The target is a GPP34 family phosphoprotein from Rhodococcus rhodnii.

Target sequence: MAATPTLAEDLLLLLFDPRSGTIAGEGTLFYTLGGAILAELARSGKVTVEGRRVATADTTPPADPFLAEQWERIGARPRSVQTVIAEVGPRLRAPVLDRLVERGDIRLTAISRG

Starting minibinder: YIRARPSQTLRALARVRGMPEDVEPFLAFIEAQEPPGERSPAGVEVIDRERYDELASLVQGELARMQ

In silico complex, binder last:
Amino acid sequence: MAATPTLAEDLLLLLFDPRSGTIAGEGTLFYTLGGAILAELARSGKVTVEGRRVATADTTPPADPFLAEQWERIGARPRSVQTVIAEVGPRLRAPVLDRLVERGDIRLTAISRG
Amino acid sequence: YIRARPSQTLRALARVRGMPEDVEPFLAFIEAQEPPGERSPAGVEVIDRERYDELASLVQGELARMQ
Repeated sequence: MAATPTLAEDLLLLLFDPRSGTIAGEGTLFYTLGGAILAELARSGKVTVEGRRVATADTTPPADPFLAEQWERIGARPRSVQTVIAEVGPRLRAPVLDRLVERGDIRLTAISRG
Repeated sequence: YIRARPSQTLRALARVRGMPEDVEPFLAFIEAQEPPGERSPAGVEVIDRERYDELASLVQGELARMQ
């Protein structure tokens, strides 16, 4: 069954400006993509986000392997949102980009690879 | 493109996608903590412009309603 794009995928897509070839907030992507991941997991009942605290809920991991990886890093012990984002967020840019490429939304250019 | 801050775009996108109400206070907290961002070269070409434009239009409409 075809998966609906995650919130993080749609967010990253929207941060691009196709006309100028620029992206908004690339230096803070760990933060906003981290937030998107937590919101997605909360929607599916896999984490609780209560105020400034995050913990895994439900002992069954998300079906999406990408989301399951992030869910495992969060852990069941309540932690501050900022701590969780600092751990999860910096690793998100590449796999979210890869998912956009696989879906056919974007293409990476040779210039960006050097 | 969407001129809002990335965190504001996230909030609007979440509303378009129908996220539960208990996620809203968390997203508001994220927005309050977001530092200023700048635009930089992306190294990306958007291929599915129709999907991009449609999604952007929905999110911009939601941003206007949040004002």

All structures and binding effects described here are computed predictions, and none has been measured.

## Step 1: Thr9 to Tyr

After Thr9 to Tyr, in the binder's first helix, the predicted affinity is about the same. Threonine rests against the target's Leu11 and Leu14, whereas the larger ring reaches Leu15 instead. One hydrophobic contact seems to substitute for another, and the starting design remains the running best.

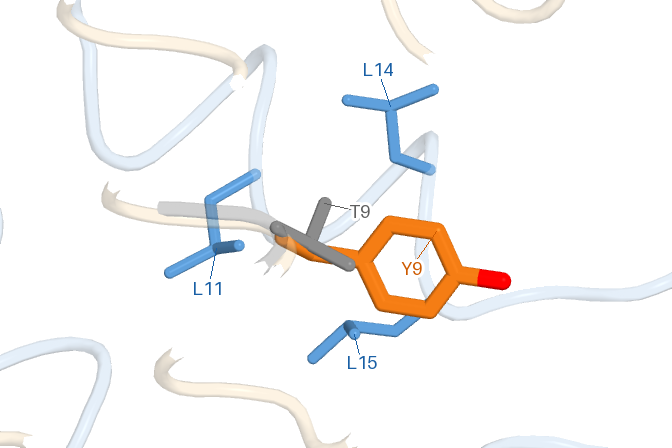
Thr9 to Tyr beside the target's Leu11, Leu14 and Leu15, with the old side chain gray, the new one orange and target residues blue. In every panel, a dashed line is a polar contact in that particular model; a bond that most other predictions lack is treated as absent in the text.

## Step 2: Arg17 to Gln, Leu55 to Phe

This variant may well bind as tightly as the running best, according to the prediction. In the first helix, Gln17 replaces a salt bridge to the target's Asp10 with a hydrogen bond. It loses the bond to the target's Pro5 backbone but also removes a positive charge near its Arg43, so the effects may cancel. In the third helix, Phe55 touches the target's Asp10 and Leu14 as leucine does. Neither mutation is kept.

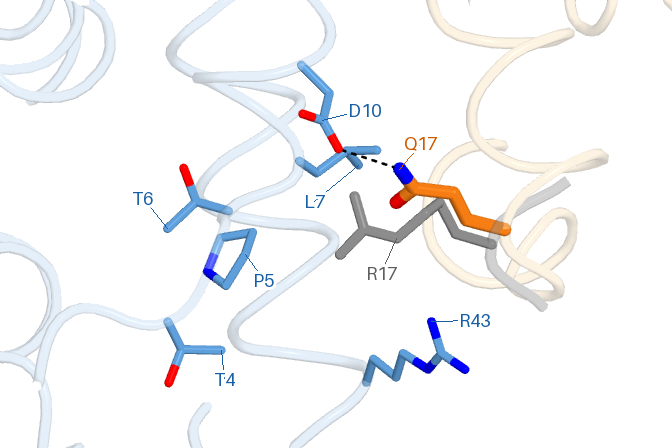
Arg17 to Gln with the target's Pro5, Asp10 and Arg43.

## Step 3: Glu34 to Ser, Arg51 to His

The variant's affinity is estimated to be close to that of the running best. Loop residue 34, once shortened, only grazes the target's Tyr31. In the third helix, His51 gives up salt bridges to the target's Asp10 and Asp105, but hydrogen-bonds to its Arg103, which arginine would tend to repel. That trade may be even, and the pair is dropped.

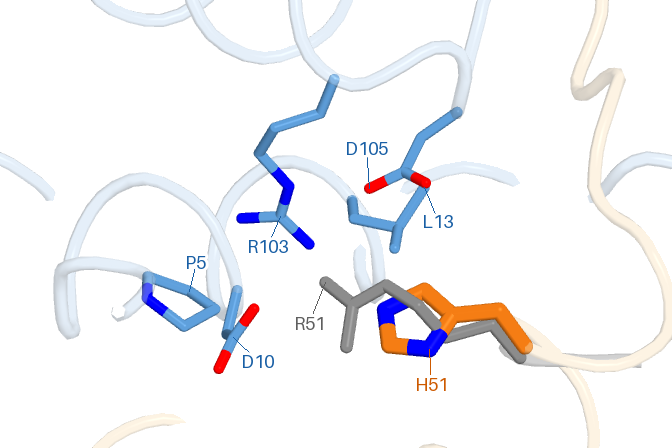
Arg51 to His among the target's Asp10, Arg103 and Asp105.

## Step 4: Leu13 to Tyr, Glu34 to Tyr, Arg51 to Lys

Carrying these mutations, the modelled complex appears as stable as the running best. Tyr13, in the first helix, shifts from the target's Leu11 to Leu14 and adds a hydrogen bond to its Asp10. Tyr34 preserves the contact with the target's Tyr31. Lys51 keeps the salt bridge to the target's Asp105 but loses the one to Asp10. Gains and losses seem balanced, and nothing is carried forward.

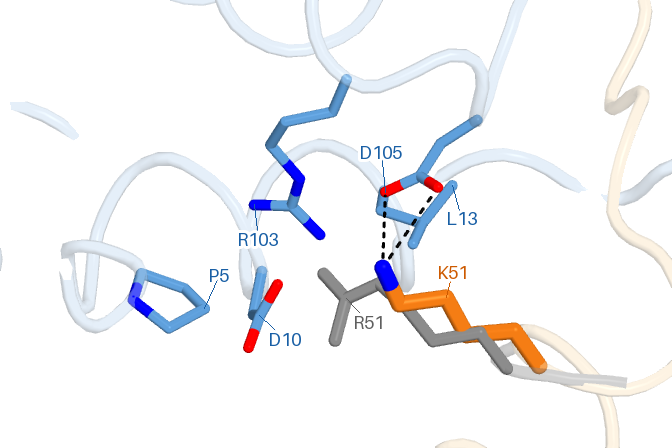
Arg51 to Lys near the target's Asp10, Arg103 and Asp105.

## Step 5: Glu45 to Lys

Predicted binding after Glu45 to Lys is essentially the same. This residue, in the binder's second strand, pairs with the target's Arg107 through both backbone hydrogen bonding and a salt bridge. Lysine turns the attraction into a like-charge approach but retains the backbone pairing, which suggests that the backbone matters more here. Glu45 stays.

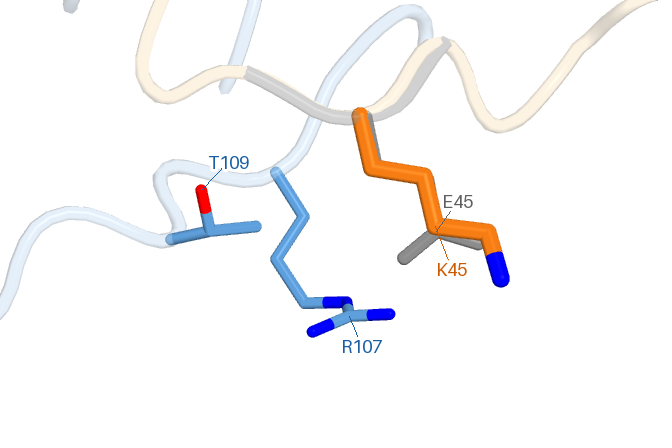
Glu45 to Lys beside the target's Arg107 and Thr109.

## Step 6: Val44 to Asn

The Val44 to Asn variant's computed grip is no tighter or looser than before. Valine, also in the second strand, sits against the target's Phe16 and Ile106. Asparagine instead meets the target's Leu108 and Thr109 and hydrogen-bonds to the latter, while the binder's Glu45 finds the target's Phe16 and Arg93. This rearrangement may make up for the lost hydrophobic contact. Val44 stays.

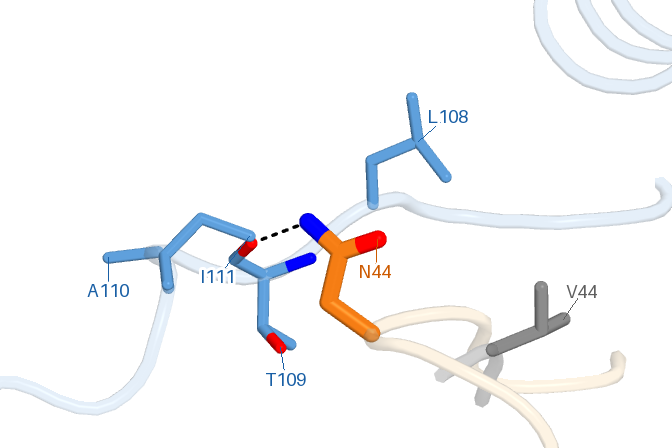
Val44 to Asn by the target's Leu108 and Thr109, with the old binder laid onto the new pose.

## Step 7: Gln33 to Asp

After Gln33 to Asp, in the second helix, the predicted affinity is higher. Glutamine lies against the target's Tyr31, which the shorter aspartate hardly reaches, so the local contact does not explain the gain. A small shift of the binder might: its Arg17, Met19 and Asp22 now meet the target's Leu7, Ala39 and Arg43 respectively, although its Pro6 and Pro20 lose contacts. This variant becomes the running best.

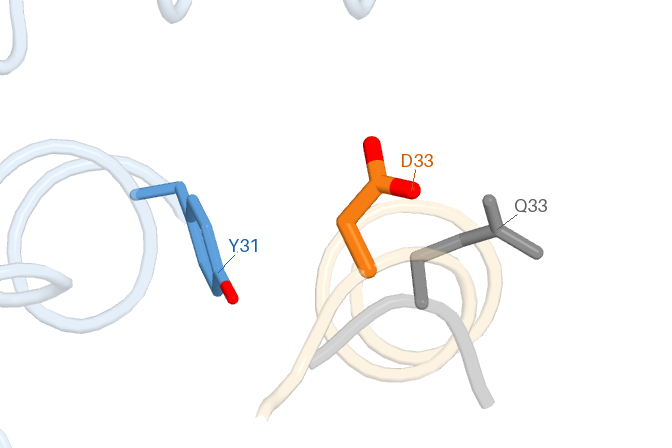
Gln33 to Asp next to the target's Tyr31, with the old binder laid onto the new pose.

## Step 8: Glu45 to Leu, Leu55 to Asp

As modelled, this variant may well bind less tightly than the running best. Leu45 keeps the backbone pairing with the target's Arg107 and touches its Thr109, but cannot form the salt bridge. Asp55 puts a negative charge near the target's Asp10 and against its hydrophobic Leu14. Since step 5 loses the same salt bridge without cost, Asp55 is the likelier cause, though it is not tested alone. Both are discarded.

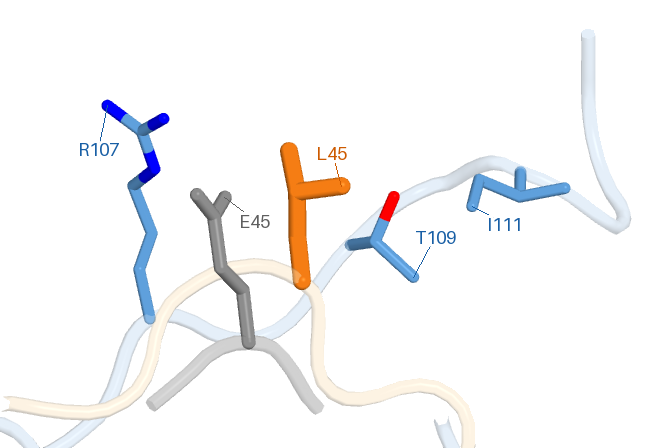
Glu45 to Leu with the target's Arg107, Thr109 and Ile111.

## Step 9: Asp33 to Val, Ser40 to Asp

The variant's affinity is estimated to be lower than that of the running best. Val33 restores contact with the target's Tyr31 but removes the aspartate that helped in step 7. In the first strand, Asp40 still pairs with the target's Ile23 backbone, yet sets a carboxylate against its Glu26, where serine offers a hydrogen bond. Either change could be responsible, and neither is kept.

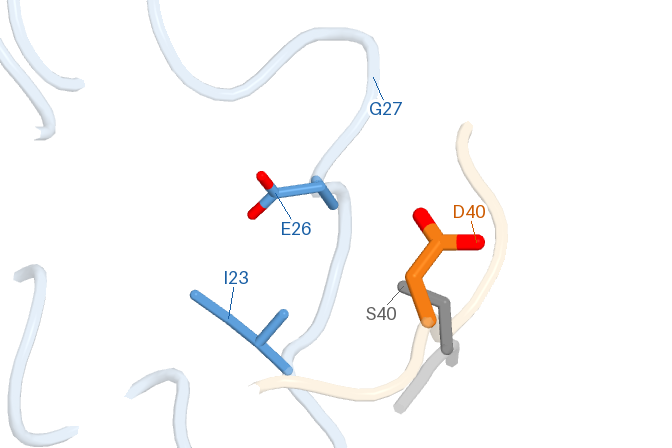
Ser40 to Asp beside the target's Ile23 and Glu26.

## Step 10: Phe29 to Arg, Glu45 to Asp

Carrying this pair, the predicted complex appears as stable as the running best. Phe29, in the second helix, covers the target's Arg52, Val81 and Gln82. Arginine retains only Gln82 but hydrogen-bonds to it, perhaps enough to compensate. Asp45 preserves both the backbone pairing and the salt bridge with the target's Arg107. The running best is unchanged.

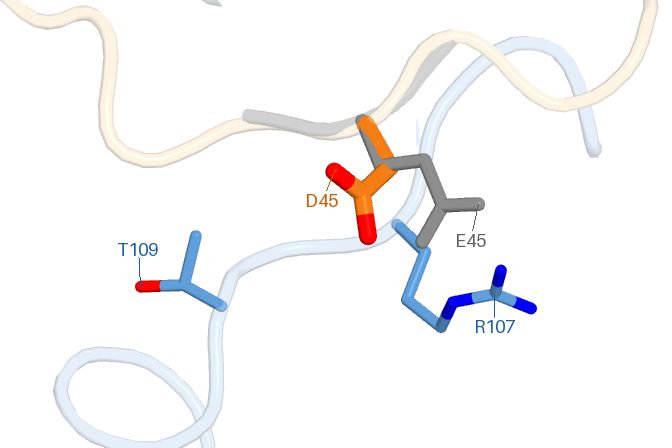
Glu45 to Asp by the target's Arg107 and Thr109.

## Step 11: Glu34 to Phe, Glu38 to Ser

Computed binding after these two loop mutations is weaker. Glu34 has no lasting target contact in the running best, while phenylalanine reaches the target's Gly25 and Thr28, and the binder's Pro35 loses Thr28. Ser38 lacks the backbone hydrogen bond that Glu38 makes with the target's Gly25. The loop may be seated less well, but the two effects cannot be separated. Both mutations are dropped.

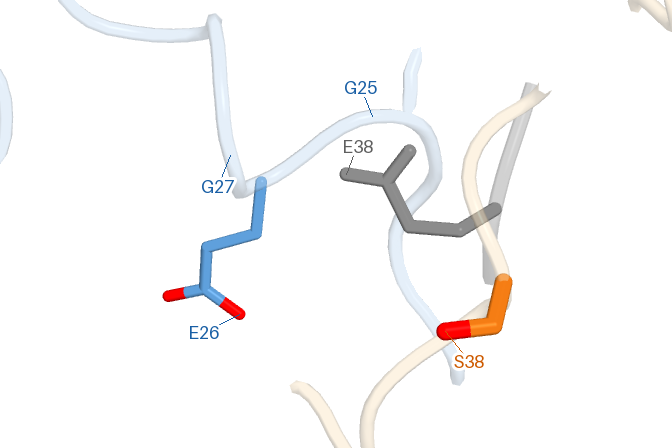
Glu38 to Ser near the target's Gly25, Glu26 and Gly27.

## Step 12: Val23 to Ala, Arg39 to Asp, Ala42 to Pro

This variant's predicted grip is looser than before. Ala23, in the second helix, scarcely reaches the target's Ala39. Arg39, in the first strand, hydrogen-bonds to the target's Leu15 backbone and Thr22 and lies along its Ile23 and Ala24. Aspartate loses all this and brings a like charge near the target's Glu26. Pro42 has no backbone NH to donate, and the bond to the target's Gly21 disappears, as does the binder's Ser40 pairing with the target's Ile23. The strand appears to come unzipped, and the set is rejected.

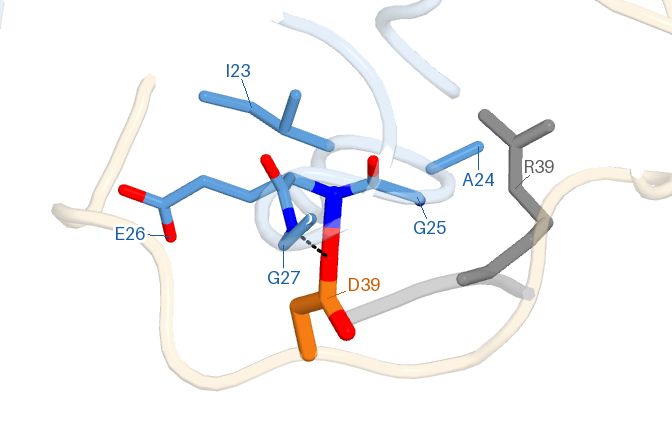
Arg39 to Asp with the target's Ile23, Ala24 and Glu26, the old binder laid onto the new pose.

## Step 13: Glu38 to Asp, Asp48 to Val, Arg51 to His

After these mutations, the expected affinity is lower. Asp38 keeps the backbone bond to the target's Gly25. Val48, just before the third helix, touches the target's Asp105 but no longer pairs with its backbone. His51 again loses arginine's salt bridges, this time without the bond to the target's Arg103 seen in step 3. The combined loss of polar contacts around Asp105 is a plausible cause. None is kept.

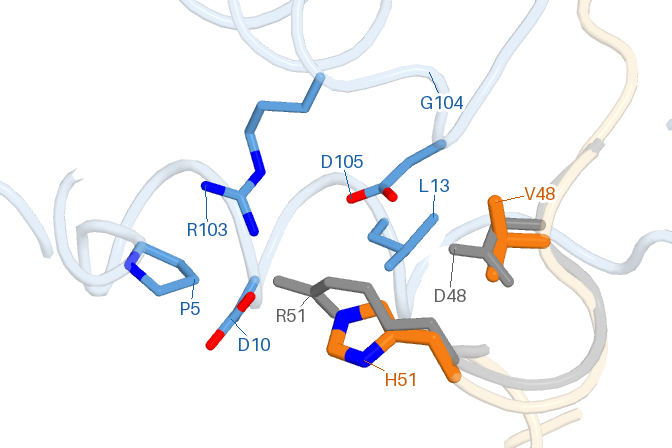
Asp48 to Val and Arg51 to His around the target's Asp10, Arg103 and Asp105.

## Step 14: Tyr1 to Pro, Ser40 to Val, Pro41 to Gly

By prediction, this variant may well bind more tightly than the running best. Pro1 settles against the target's Asp17, which tyrosine now only brushes. Val40 keeps the backbone pairing with the target's Ile23 and leans on its Glu26 instead of hydrogen-bonding to it. Residue 41 has little contact either way. Valine suits strands and glycine frees the backbone, which may help this segment fit, but no single mutation can be credited. All three enter the running best.

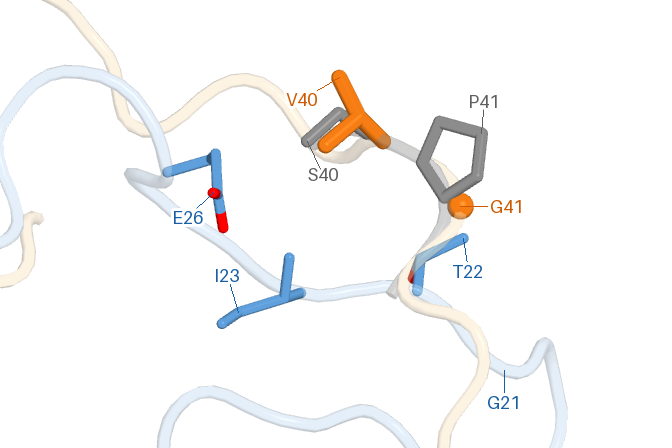
Ser40 to Val and Pro41 to Gly along the target's Gly21, Thr22, Ile23 and Glu26.

## Step 15: Arg49 to Pro

The Arg49 to Pro variant's affinity is estimated to be lower than that of the running best. At the start of the third helix, arginine's long side chain rests on the target's Pro18. The compact proline makes no persistent contact, which probably accounts for the drop. Arg49 stays.

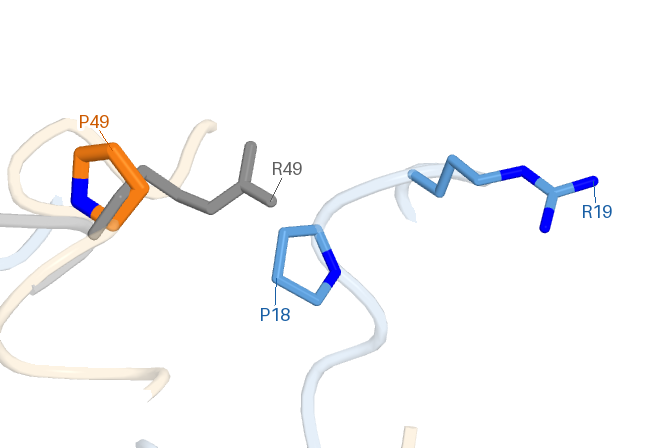
Arg49 to Pro near the target's Pro18 and Arg19.

## Step 16: Arg39 to Glu, Val40 to Ile

Carrying these mutations, the computed complex appears less stable than the running best. Glu39 still hydrogen-bonds to the target's Thr22, but loses its Leu15, Ile23 and Ala24 and brings negative charge near its Asp17. Ile40 makes the same contacts as valine. Together with step 12, this suggests that an acid at position 39 suits the site poorly. The pair is discarded.

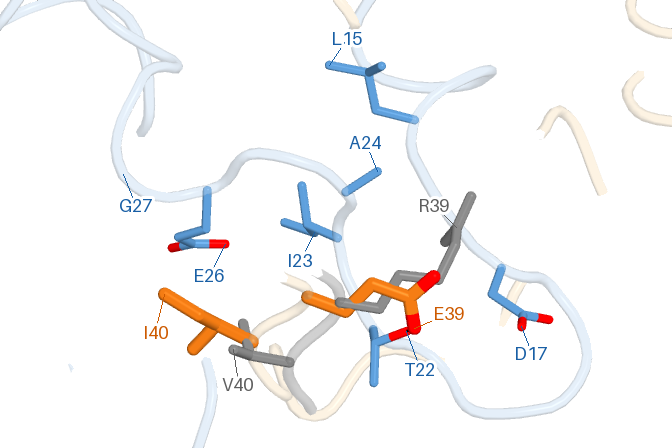
Arg39 to Glu and Val40 to Ile with the target's Asp17, Thr22, Ile23 and Glu26.

## Step 17: Pro1 to Phe

Modelled binding after Pro1 to Phe is weaker. Both residues touch the target's Asp17 and no other contact changes, so the contacts leave the result unexplained. A bulky ring may simply suit this terminus less well. Pro1 stays.

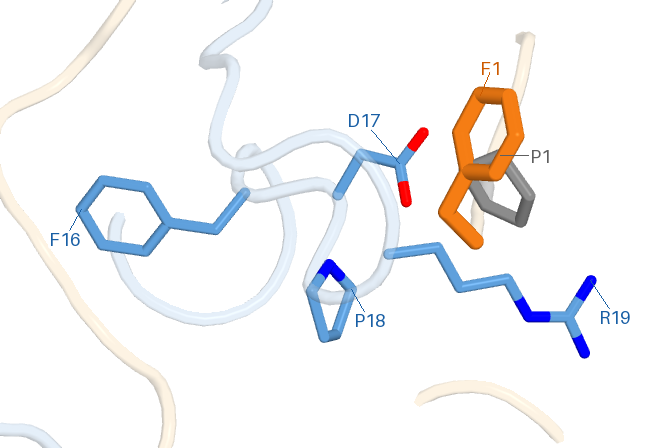
Pro1 to Phe beside the target's Phe16, Asp17 and Pro18.

## Step 18: Gly37 to Asp, Asp48 to Asn

This variant's predicted grip is tighter than before. Loop residue 37 only skims the target's Gly25 in either form. Asn48 keeps the backbone pairing with the target's Asp105 and replaces a like-charge approach with a hydrogen bond. That is the likelier source of the gain, although it is not isolated. The binder's Glu38 loses its bond to the target's Gly25, and its Arg51 the salt bridge to Asp105, so neither contact seems essential. Both mutations are kept.

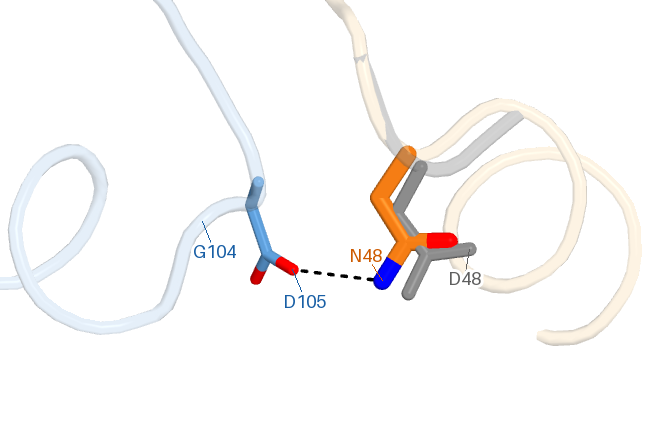
Asp48 to Asn with the target's Gly104 and Asp105.

## The final design

The best design overall is that of step 18, carrying Tyr1 to Pro, Gln33 to Asp, Gly37 to Asp, Ser40 to Val, Pro41 to Gly and Asp48 to Asn. It is predicted to bind far better than the start, with a confidently modelled interface.

Final sequence: PIRARPSQTLRALARVRGMPEDVEPFLAFIEADEPPDERVGAGVEVINRERYDELASLVQGELARMQ

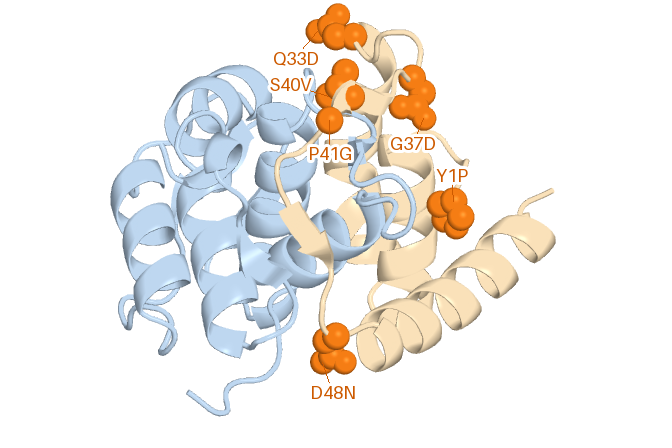
The whole final complex, with the target pale blue, the binder pale orange and side chains that differ from the start as orange spheres.

## What the target wants

The predictions favor a binder that combines hydrophobic helix faces with backbone pairing. The binder's Leu10, Leu13, Tyr52, Leu55 and Val59 cover the target's leucine-rich stretch from Leu7 to Leu14, while its Val23 and Phe26 meet the patch around the target's Ala39. These positions look best kept nonpolar, though most are not tested individually. Binder residues 40 and 42 pair with the target's Ile23 and Gly21, and residues 43 to 48 run along its Asp105 to Thr109.

For side chains, the predictions favor arginine at binder positions 39 and 49, aspartate at 33, proline over phenylalanine at 1 and, less certainly, valine at 40 and a neutral hydrogen-bonding residue at 48. Positions 9, 44 and 45 tolerate quite different chemistry. They argue against proline at 49 and, from combined mutations only, against proline at 42 and acids at 39, 40 or 55, where the target already presents Asp17, Glu26 and Asp10.